# Nanobody variants against a Hyphomicrobiales autoinducer-binding protein

Target sequence: MSSNKLRDSLNHTIRFIHDLDRARNLKDISTQVLRHLSQIGAEHVIATSIPRLGTTGRQQLSHVLFQDIPQEWISRYSTRGYAFVDPTIRRMMSGTAPFYWNELDPDIKDDPAARRVMEEAGEFNLKTGFSSSLLTLDGQSVAFSLSGRQLSNDPEMRGMLTLIASYAIGRAIALNQEATTSEQGKMVSLSAREREALQWASEGKADWEIGEVMNISEHGADKHLRSVRSKLGASNRTHAVAEAIRRGLIA

Starting nanobody: EVQLVESGGGLVQAGGSLRLSCAASGFSSSNYVMGWYRQAPGKQRVVVASINTDGAALYSNSVKGRFTISRDNAKNTVYLQMNSLKPEDTAVYYCAKPKQGYYYGFSDDADYWGQGTQVTVSS

Structure prediction before any mutation:
Amino acid sequence: MSSNKLRDSLNHTIRFIHDLDRARNLKDISTQVLRHLSQIGAEHVIATSIPRLGTTGRQQLSHVLFQDIPQEWISRYSTRGYAFVDPTIRRMMSGTAPFYWNELDPDIKDDPAARRVMEEAGEFNLKTGFSSSLLTLDGQSVAFSLSGRQLSNDPEMRGMLTLIASYAIGRAIALNQEATTSEQGKMVSLSAREREALQWASEGKADWEIGEVMNISEHGADKHLRSVRSKLGASNRTHAVAEAIRRGLIA
Amino acid sequence: EVQLVESGGGLVQAGGSLRLSCAASGFSSSNYVMGWYRQAPGKQRVVVASINTDGAALYSNSVKGRFTISRDNAKNTVYLQMNSLKPEDTAVYYCAKPKQGYYYGFSDDADYWGQGTQVTVSS
């Protein structure tokens, strides 16, 4: 690396660190990562904790720490369980060395399921990428993936990308801890089914109607809406709908 | 109307085998990740095996190599073959459809749970 290139890389990283220290929420982190790395072809980013099978789901970190990837891809990936066969996840679980996705070719050439995941990601402009992982002191793996149609795979950038990933993950963990200790009202995450049930309720449907539309029982619909009320701290269904709209959880 | 009904639990000696079945009704399980969970006395419920829509499976380290999850989409049924059972496998076993939207297909929560079937492994 030439001395000018090294100096520019260090200055770039220092500016990123300063911008991340000023992040106020998880969205700011993903925005700063992409803004800072757009010139090397970064279009999408995701950082997520990977729970070990056999652990409880009461961990303080959410499944996704921060993201900017197409929602349709997230939905397909999650619904079809692509993590089971995703070669980037397998590589990150077997070690912590960062890698560009083209380094996976020998691992997946005889694995049609792994190739399909990568090909389908390409439909969403996640054609090339870089992945790194961090093992926390409590044994959690946190995965970071940066992607785009043509992400630079310059070997000299590995160190910078690894540092950026590590710092962004650390900042996200710190923000989550700050939010957890703040009594600023409840942080709320509605499941897809809870959000769907609440959306139908906001349109005036009764529980039995919601059950029919969602292909669940009337009691199942009621259970979802009771869970929503509890999560939002609402005294009744109308209050829950109003609060969800105010917070942008439904339309 | 949505139900998951587990069967096949019971008492078995260490080293033995059991096959659990989970009959789903009210939805097509073939479109979703499905999982087997277990809860030992005084412990939290944990996932032991999961199967995706293509039939790929993941296992906890404690059961890997001994348990096999499978599905029969024509019967809308998910199975757990448990071999080389140990006393520490004693638990109530639950079939579940994990909540949709979970990034990696793993979830500590589910849209639907079965009522559970007891597995007891004696030494």

The site combines a mostly helical stretch of the target, around Y77 to I89, with nearby strands and loops. The starting nanobody places CDR2 against target R80, G81 and F84, while CDR3 reaches toward target I46, T48 and I89. Numbering is sequential along each chain and follows no antibody scheme.

All structures are computed, and each outcome reflects how a prediction model rates the variant's interface, with nothing measured. Every edit is made in the nanobody, on the best design so far, called the incumbent.

## The CDR3 tyrosines

Q: What do Y103H and Y104F do together?

A: They leave predicted binding about the same, so the start remains the incumbent. H103 trades tyrosine's packing against target I46, T48, V64 and Y77 for a hydrogen bond to the target S62 backbone. F104 still meets target A83 and I89. Binder Y102 picks up target I46 and Y77, which may compensate.

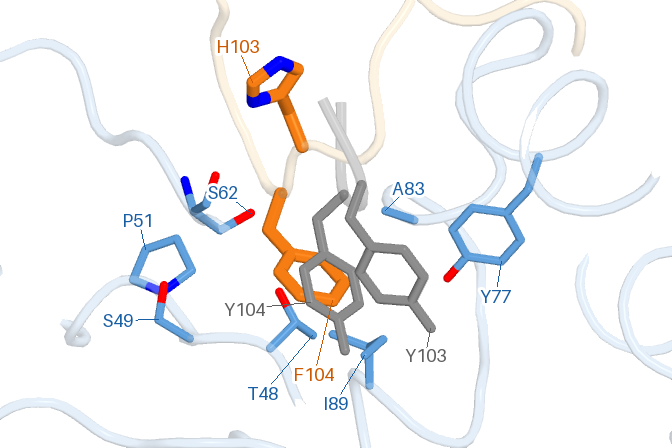
Y103H and Y104F near target T48, S62, Y77 and I89, with old side chains gray, new ones orange and target residues blue. The close-ups each come from a single predicted structure, whose polar contacts are dashed; the description keeps to bonds found in a majority of the models.

## CDR2 and its neighboring loops

Q: How does N52F in CDR2 fare alongside Y104M in CDR3?

A: The pair is expected to hurt badly. In the incumbent, N52 hydrogen-bonds to the target G81 backbone, which a phenylalanine side chain cannot do, and Y104 lies against target T48, I50, A83 and I89. The variant has no reliable placement, and either edit could be responsible.

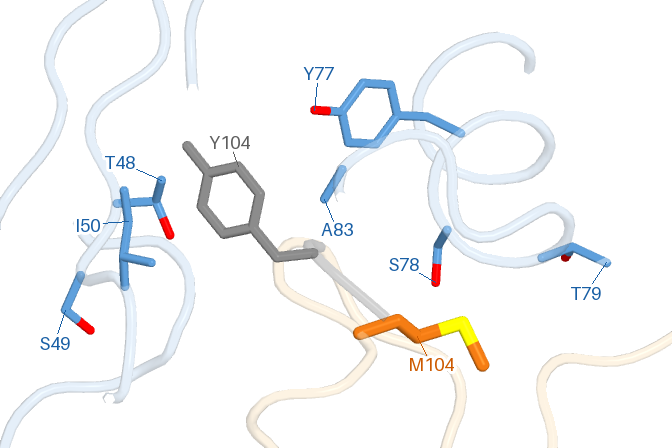
Y104M laid onto the earlier pose, near target T48, I50, Y77 and A83.

Q: What follows from Y32H in CDR1 with N52Y?

A: Binding is far less likely, by the model. The edits replace a ring resting on target T79 and the small amide beside target G81 and F84. Tyrosine may be too bulky at position 52, though the new contacts are too uncertain to tell.

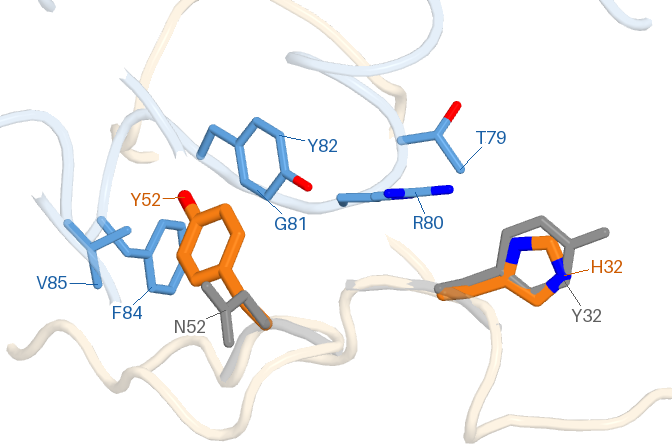
Y32H and N52Y laid onto the earlier pose, beside target T79, G81 and F84.

Q: What about A56R in CDR2 with F106Y in CDR3?

A: This variant is expected to hurt greatly. Binder A56 only grazes target F84 and V85, while F106 sits against target L53 and F84. Added charge or a hydroxyl may suit this nonpolar patch poorly, but no dependable pose emerges.

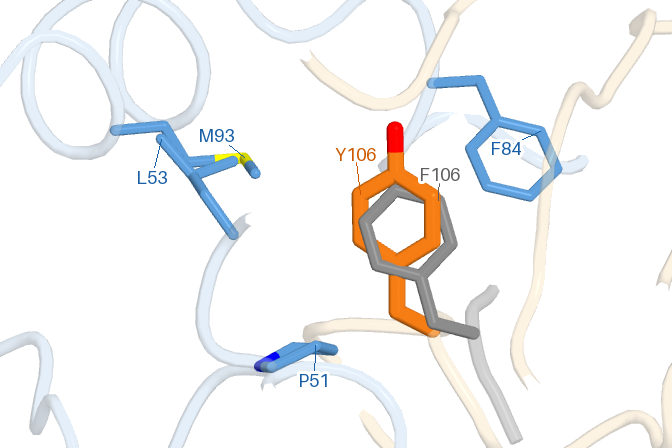
F106Y near target P51, L53, F84 and M93.

Q: What does N52L do alone?

A: It makes binding much less likely, by the model, and leaves the pose unresolved. Leucine is close to asparagine in size but cannot hydrogen-bond to target G81 through its side chain. This suggests that the polar amide matters, beyond simply fitting.

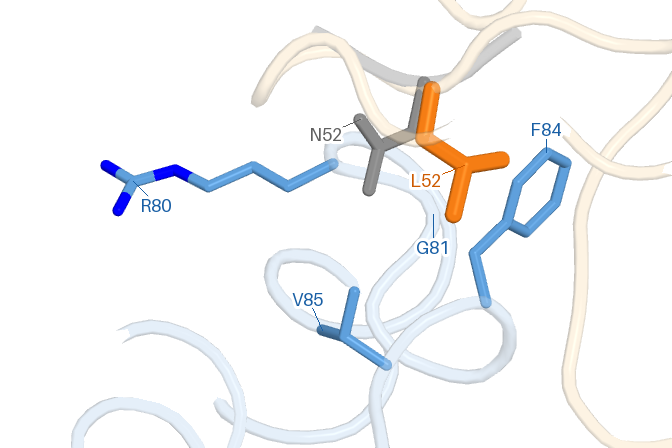
N52L laid onto the earlier pose, beside target R80, G81, F84 and V85.

Q: How does S50Y in CDR2 compare?

A: It is expected to help, and the variant becomes the incumbent. Serine touches target F84, while tyrosine also reaches target L53, plausibly covering more nonpolar surface. Elsewhere, binder Q100 gains contact with target S78, and binder Y103 exchanges target T48 for I74.

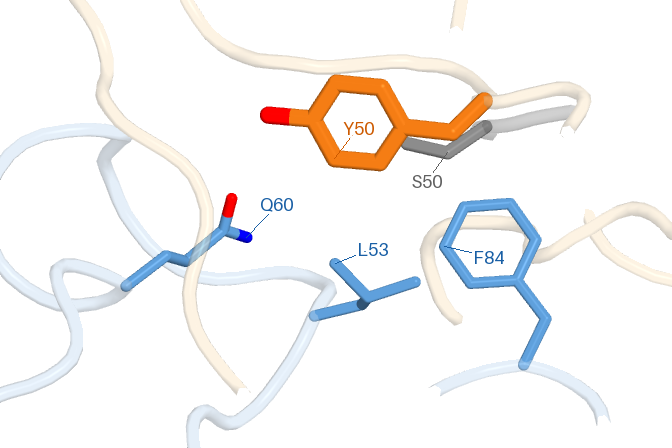
S50Y with target L53, Q60 and F84.

## CDR3 and the flanking contacts

Q: What is the effect of Y104Q?

A: The edit is expected to hurt. In this incumbent, Y104 nestles among target T48, Y77, I89 and A143, whereas glutamine merely brushes target S62. Binder Y102 also loses target V64. Reduced packing is the likely cost in this pose.

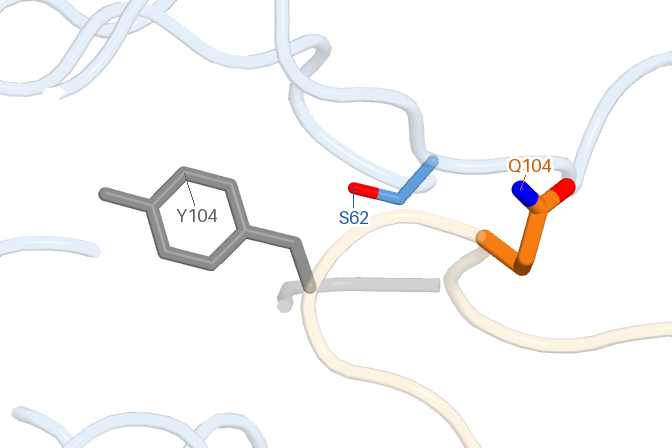
Y104Q near target S62, with the old binder laid onto the new pose.

Q: How do I51F and A56R, both in CDR2, fare?

A: By the model, this variant is far less likely to bind, and its position is uncertain. Beforehand, I51 scarcely reaches target F84 and A56 rests against it. Both variants carrying R56 do poorly, consistent with crowding there, but neither isolates it.

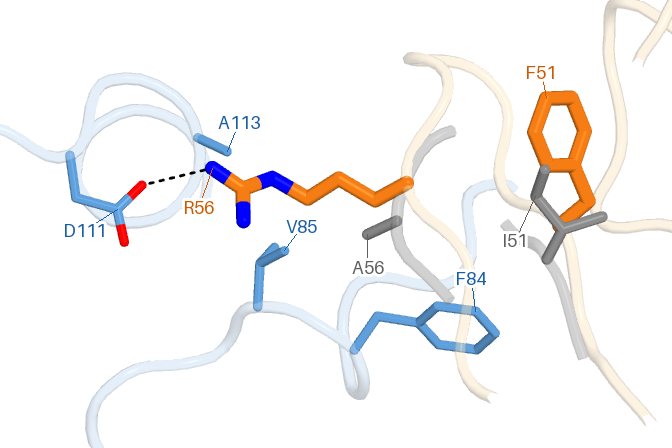
I51F and A56R near target F84, V85, D111 and A113.

Q: What happens with Y32D in CDR1 and Y104L?

A: Together they are expected to hurt. D32 keeps little of tyrosine's contact with target T79, and binder Q100 stops packing against target S78. L104 retains target T48 and I89 but swaps Y77 and A143 for I50, S62 and A83. Either missing ring could matter.

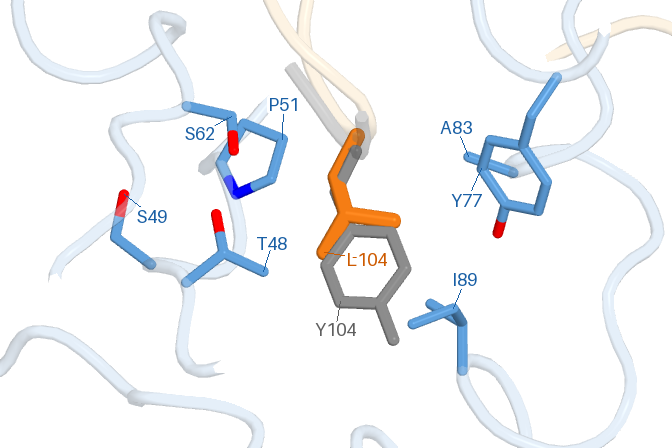
Y104L among target T48, S62, Y77, A83 and I89.

Q: Where does N52D with G105V in CDR3 stand?

A: It is much less likely to bind, by the model, with no trustworthy pose. Aspartate keeps asparagine's shape but adds charge and loses the hydrogen-bond donor beside target G81. Valine adds bulk where glycine skims target P51, Q60 and S62.

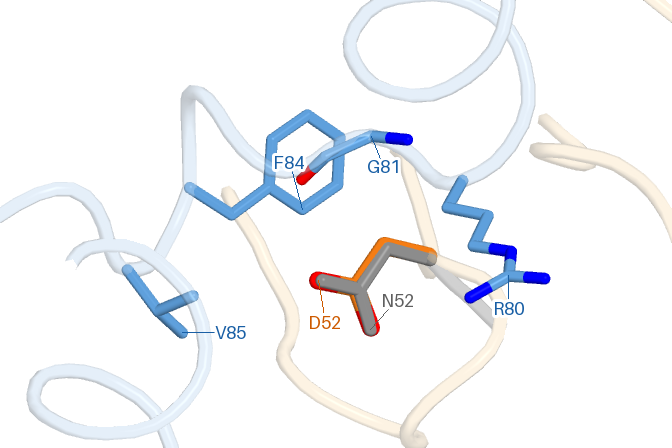
N52D laid onto the earlier pose, near target R80, G81 and F84.

Q: And N52D with G105K?

A: This pair is also expected to hurt severely, and its contacts cannot be assigned. Losing the amide that bonds to target G81 would fit every replacement of binder N52, although the long, charged lysine may contribute.

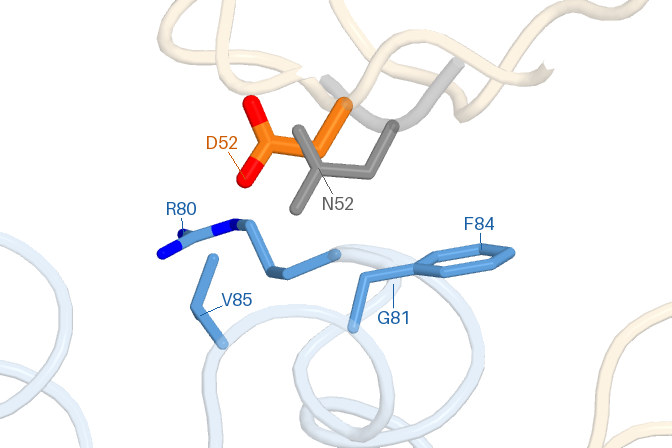
N52D beside target R80, G81, F84 and V85.

Q: What comes of T53P in CDR2 with Y104Q?

A: Binding becomes far less likely, by the model, and no clear pose forms. Binder T53 touches target R80 and hydrogen-bonds to its backbone. Proline has neither a hydroxyl nor a backbone NH, which may compound the loss of the Y104 ring.

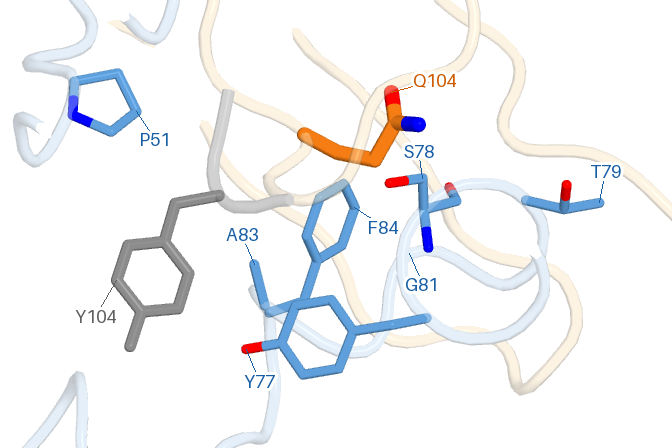
Y104Q laid onto the earlier pose, near target P51, Y77, A83 and F84.

Q: How do the CDR3 edits Y103M and F106L compare with the incumbent?

A: They are expected to make little difference and are not kept. M103 preserves packing against target I46, I74 and Y77, and touches target W73 without tyrosine's hydrogen bond. L106 meets target F84 as phenylalanine does. Nonpolar bulk seems sufficient here.

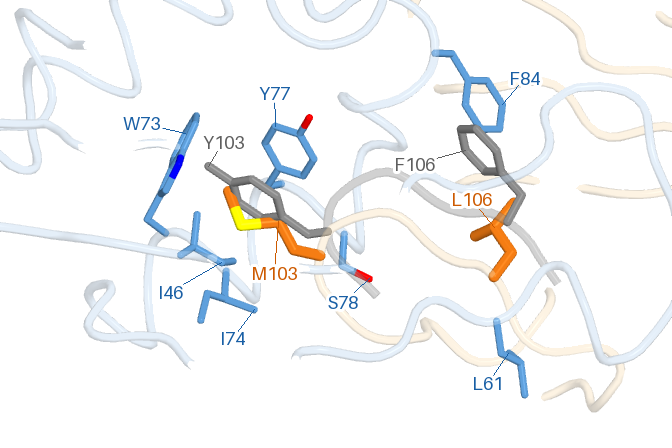
Y103M and F106L with target I46, W73, I74, Y77 and F84.

## The CDR1 edge, position 50 and the middle of CDR3

Q: What do N31E in CDR1 and Y50S in CDR2 do?

A: They are expected to help, giving a new incumbent. N31 grazes target T79, E31 has no stable partner, and S50 keeps target F84 while losing L53. The pose shifts: framework V46 and V47 engage target G54, and framework S60 meets target L53, as some contacts with target T79, R80 and G81 disappear.

Because serine returns, this design differs from the start only by N31E. That edit accounts for the predicted gain over the start, though its own contacts do not explain why.

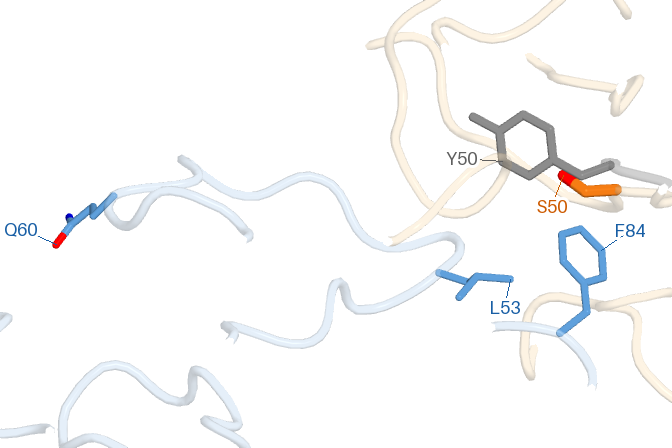
Y50S beside target L53, Q60 and F84.

Q: What results from Y104Q with G105P?

A: The variant is more likely to bind, by the model, and both edits are kept. Y104, by now against target T79 and G81, becomes a glutamine lightly touching target P51, H63 and A83. Where glycine grazes target F84, P105 settles against target A83 and M93.

The pose moves again, restoring the contacts of binder Y32, N52 and T53. The framework leaves target G54, and binder Q100 loses its hydrogen bond to target T79. Proline may add packing and stiffen the loop, but neither edit is tested alone on this incumbent.

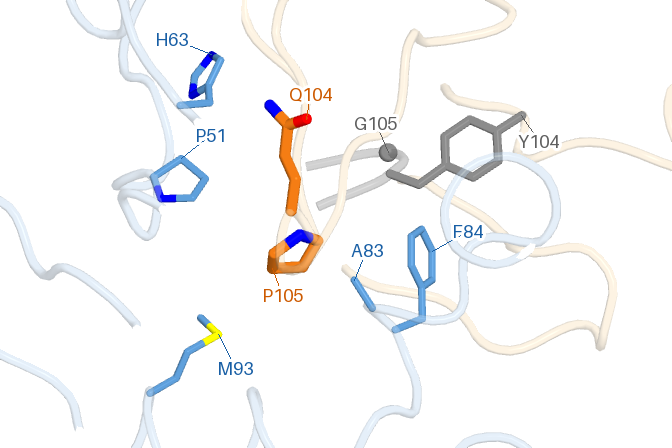
Y104Q and G105P near target P51, H63, A83 and M93, with the old binder laid onto the new pose.

## The whole interface

The best design carries N31E, Y104Q and G105P and is far more likely to bind than the start, by the model.

Final sequence: EVQLVESGGGLVQAGGSLRLSCAASGFSSSEYVMGWYRQAPGKQRVVVASINTDGAALYSNSVKGRFTISRDNAKNTVYLQMNSLKPEDTAVYYCAKPKQGYYQPFSDDADYWGQGTQVTVSS

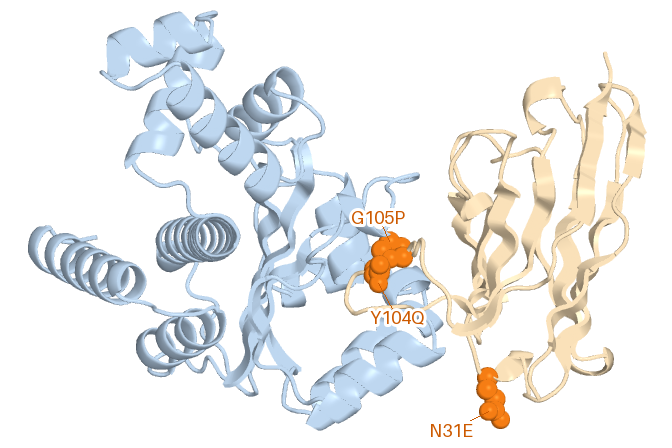
The final complex, with the target pale blue, the binder pale orange and side chains that differ from the start as orange spheres.

The predictions favor a CDR2 that combines polar anchors with packing. Binder N52 and T53 hydrogen-bond to the backbones of target G81 and R80, and binder D54 forms a salt bridge with target R116. Binder V33, S50 and L58 surround target F84, while binder Y32 covers target T79.

In CDR3, they favor largely nonpolar side chains. Binder Y102 ends up against target I46, W73, I74 and Y77, and binder Y103 against target T88, I89, M92 and A143. These tyrosines also hydrogen-bond to target W73 and S145, respectively. Binder P105 covers target A83 and M93, and binder F106 meets target L53. Methionine at 103 with leucine at 106 is tolerated in an earlier pose.

The clearest change to avoid is replacing binder N52. A56R and T53P are also suspect, though they appear only in pairs. Position 104 depends on context: the predictions disfavor glutamine as a lone replacement for a well-packed tyrosine, yet favor it alongside P105 in the design carrying E31 and S50.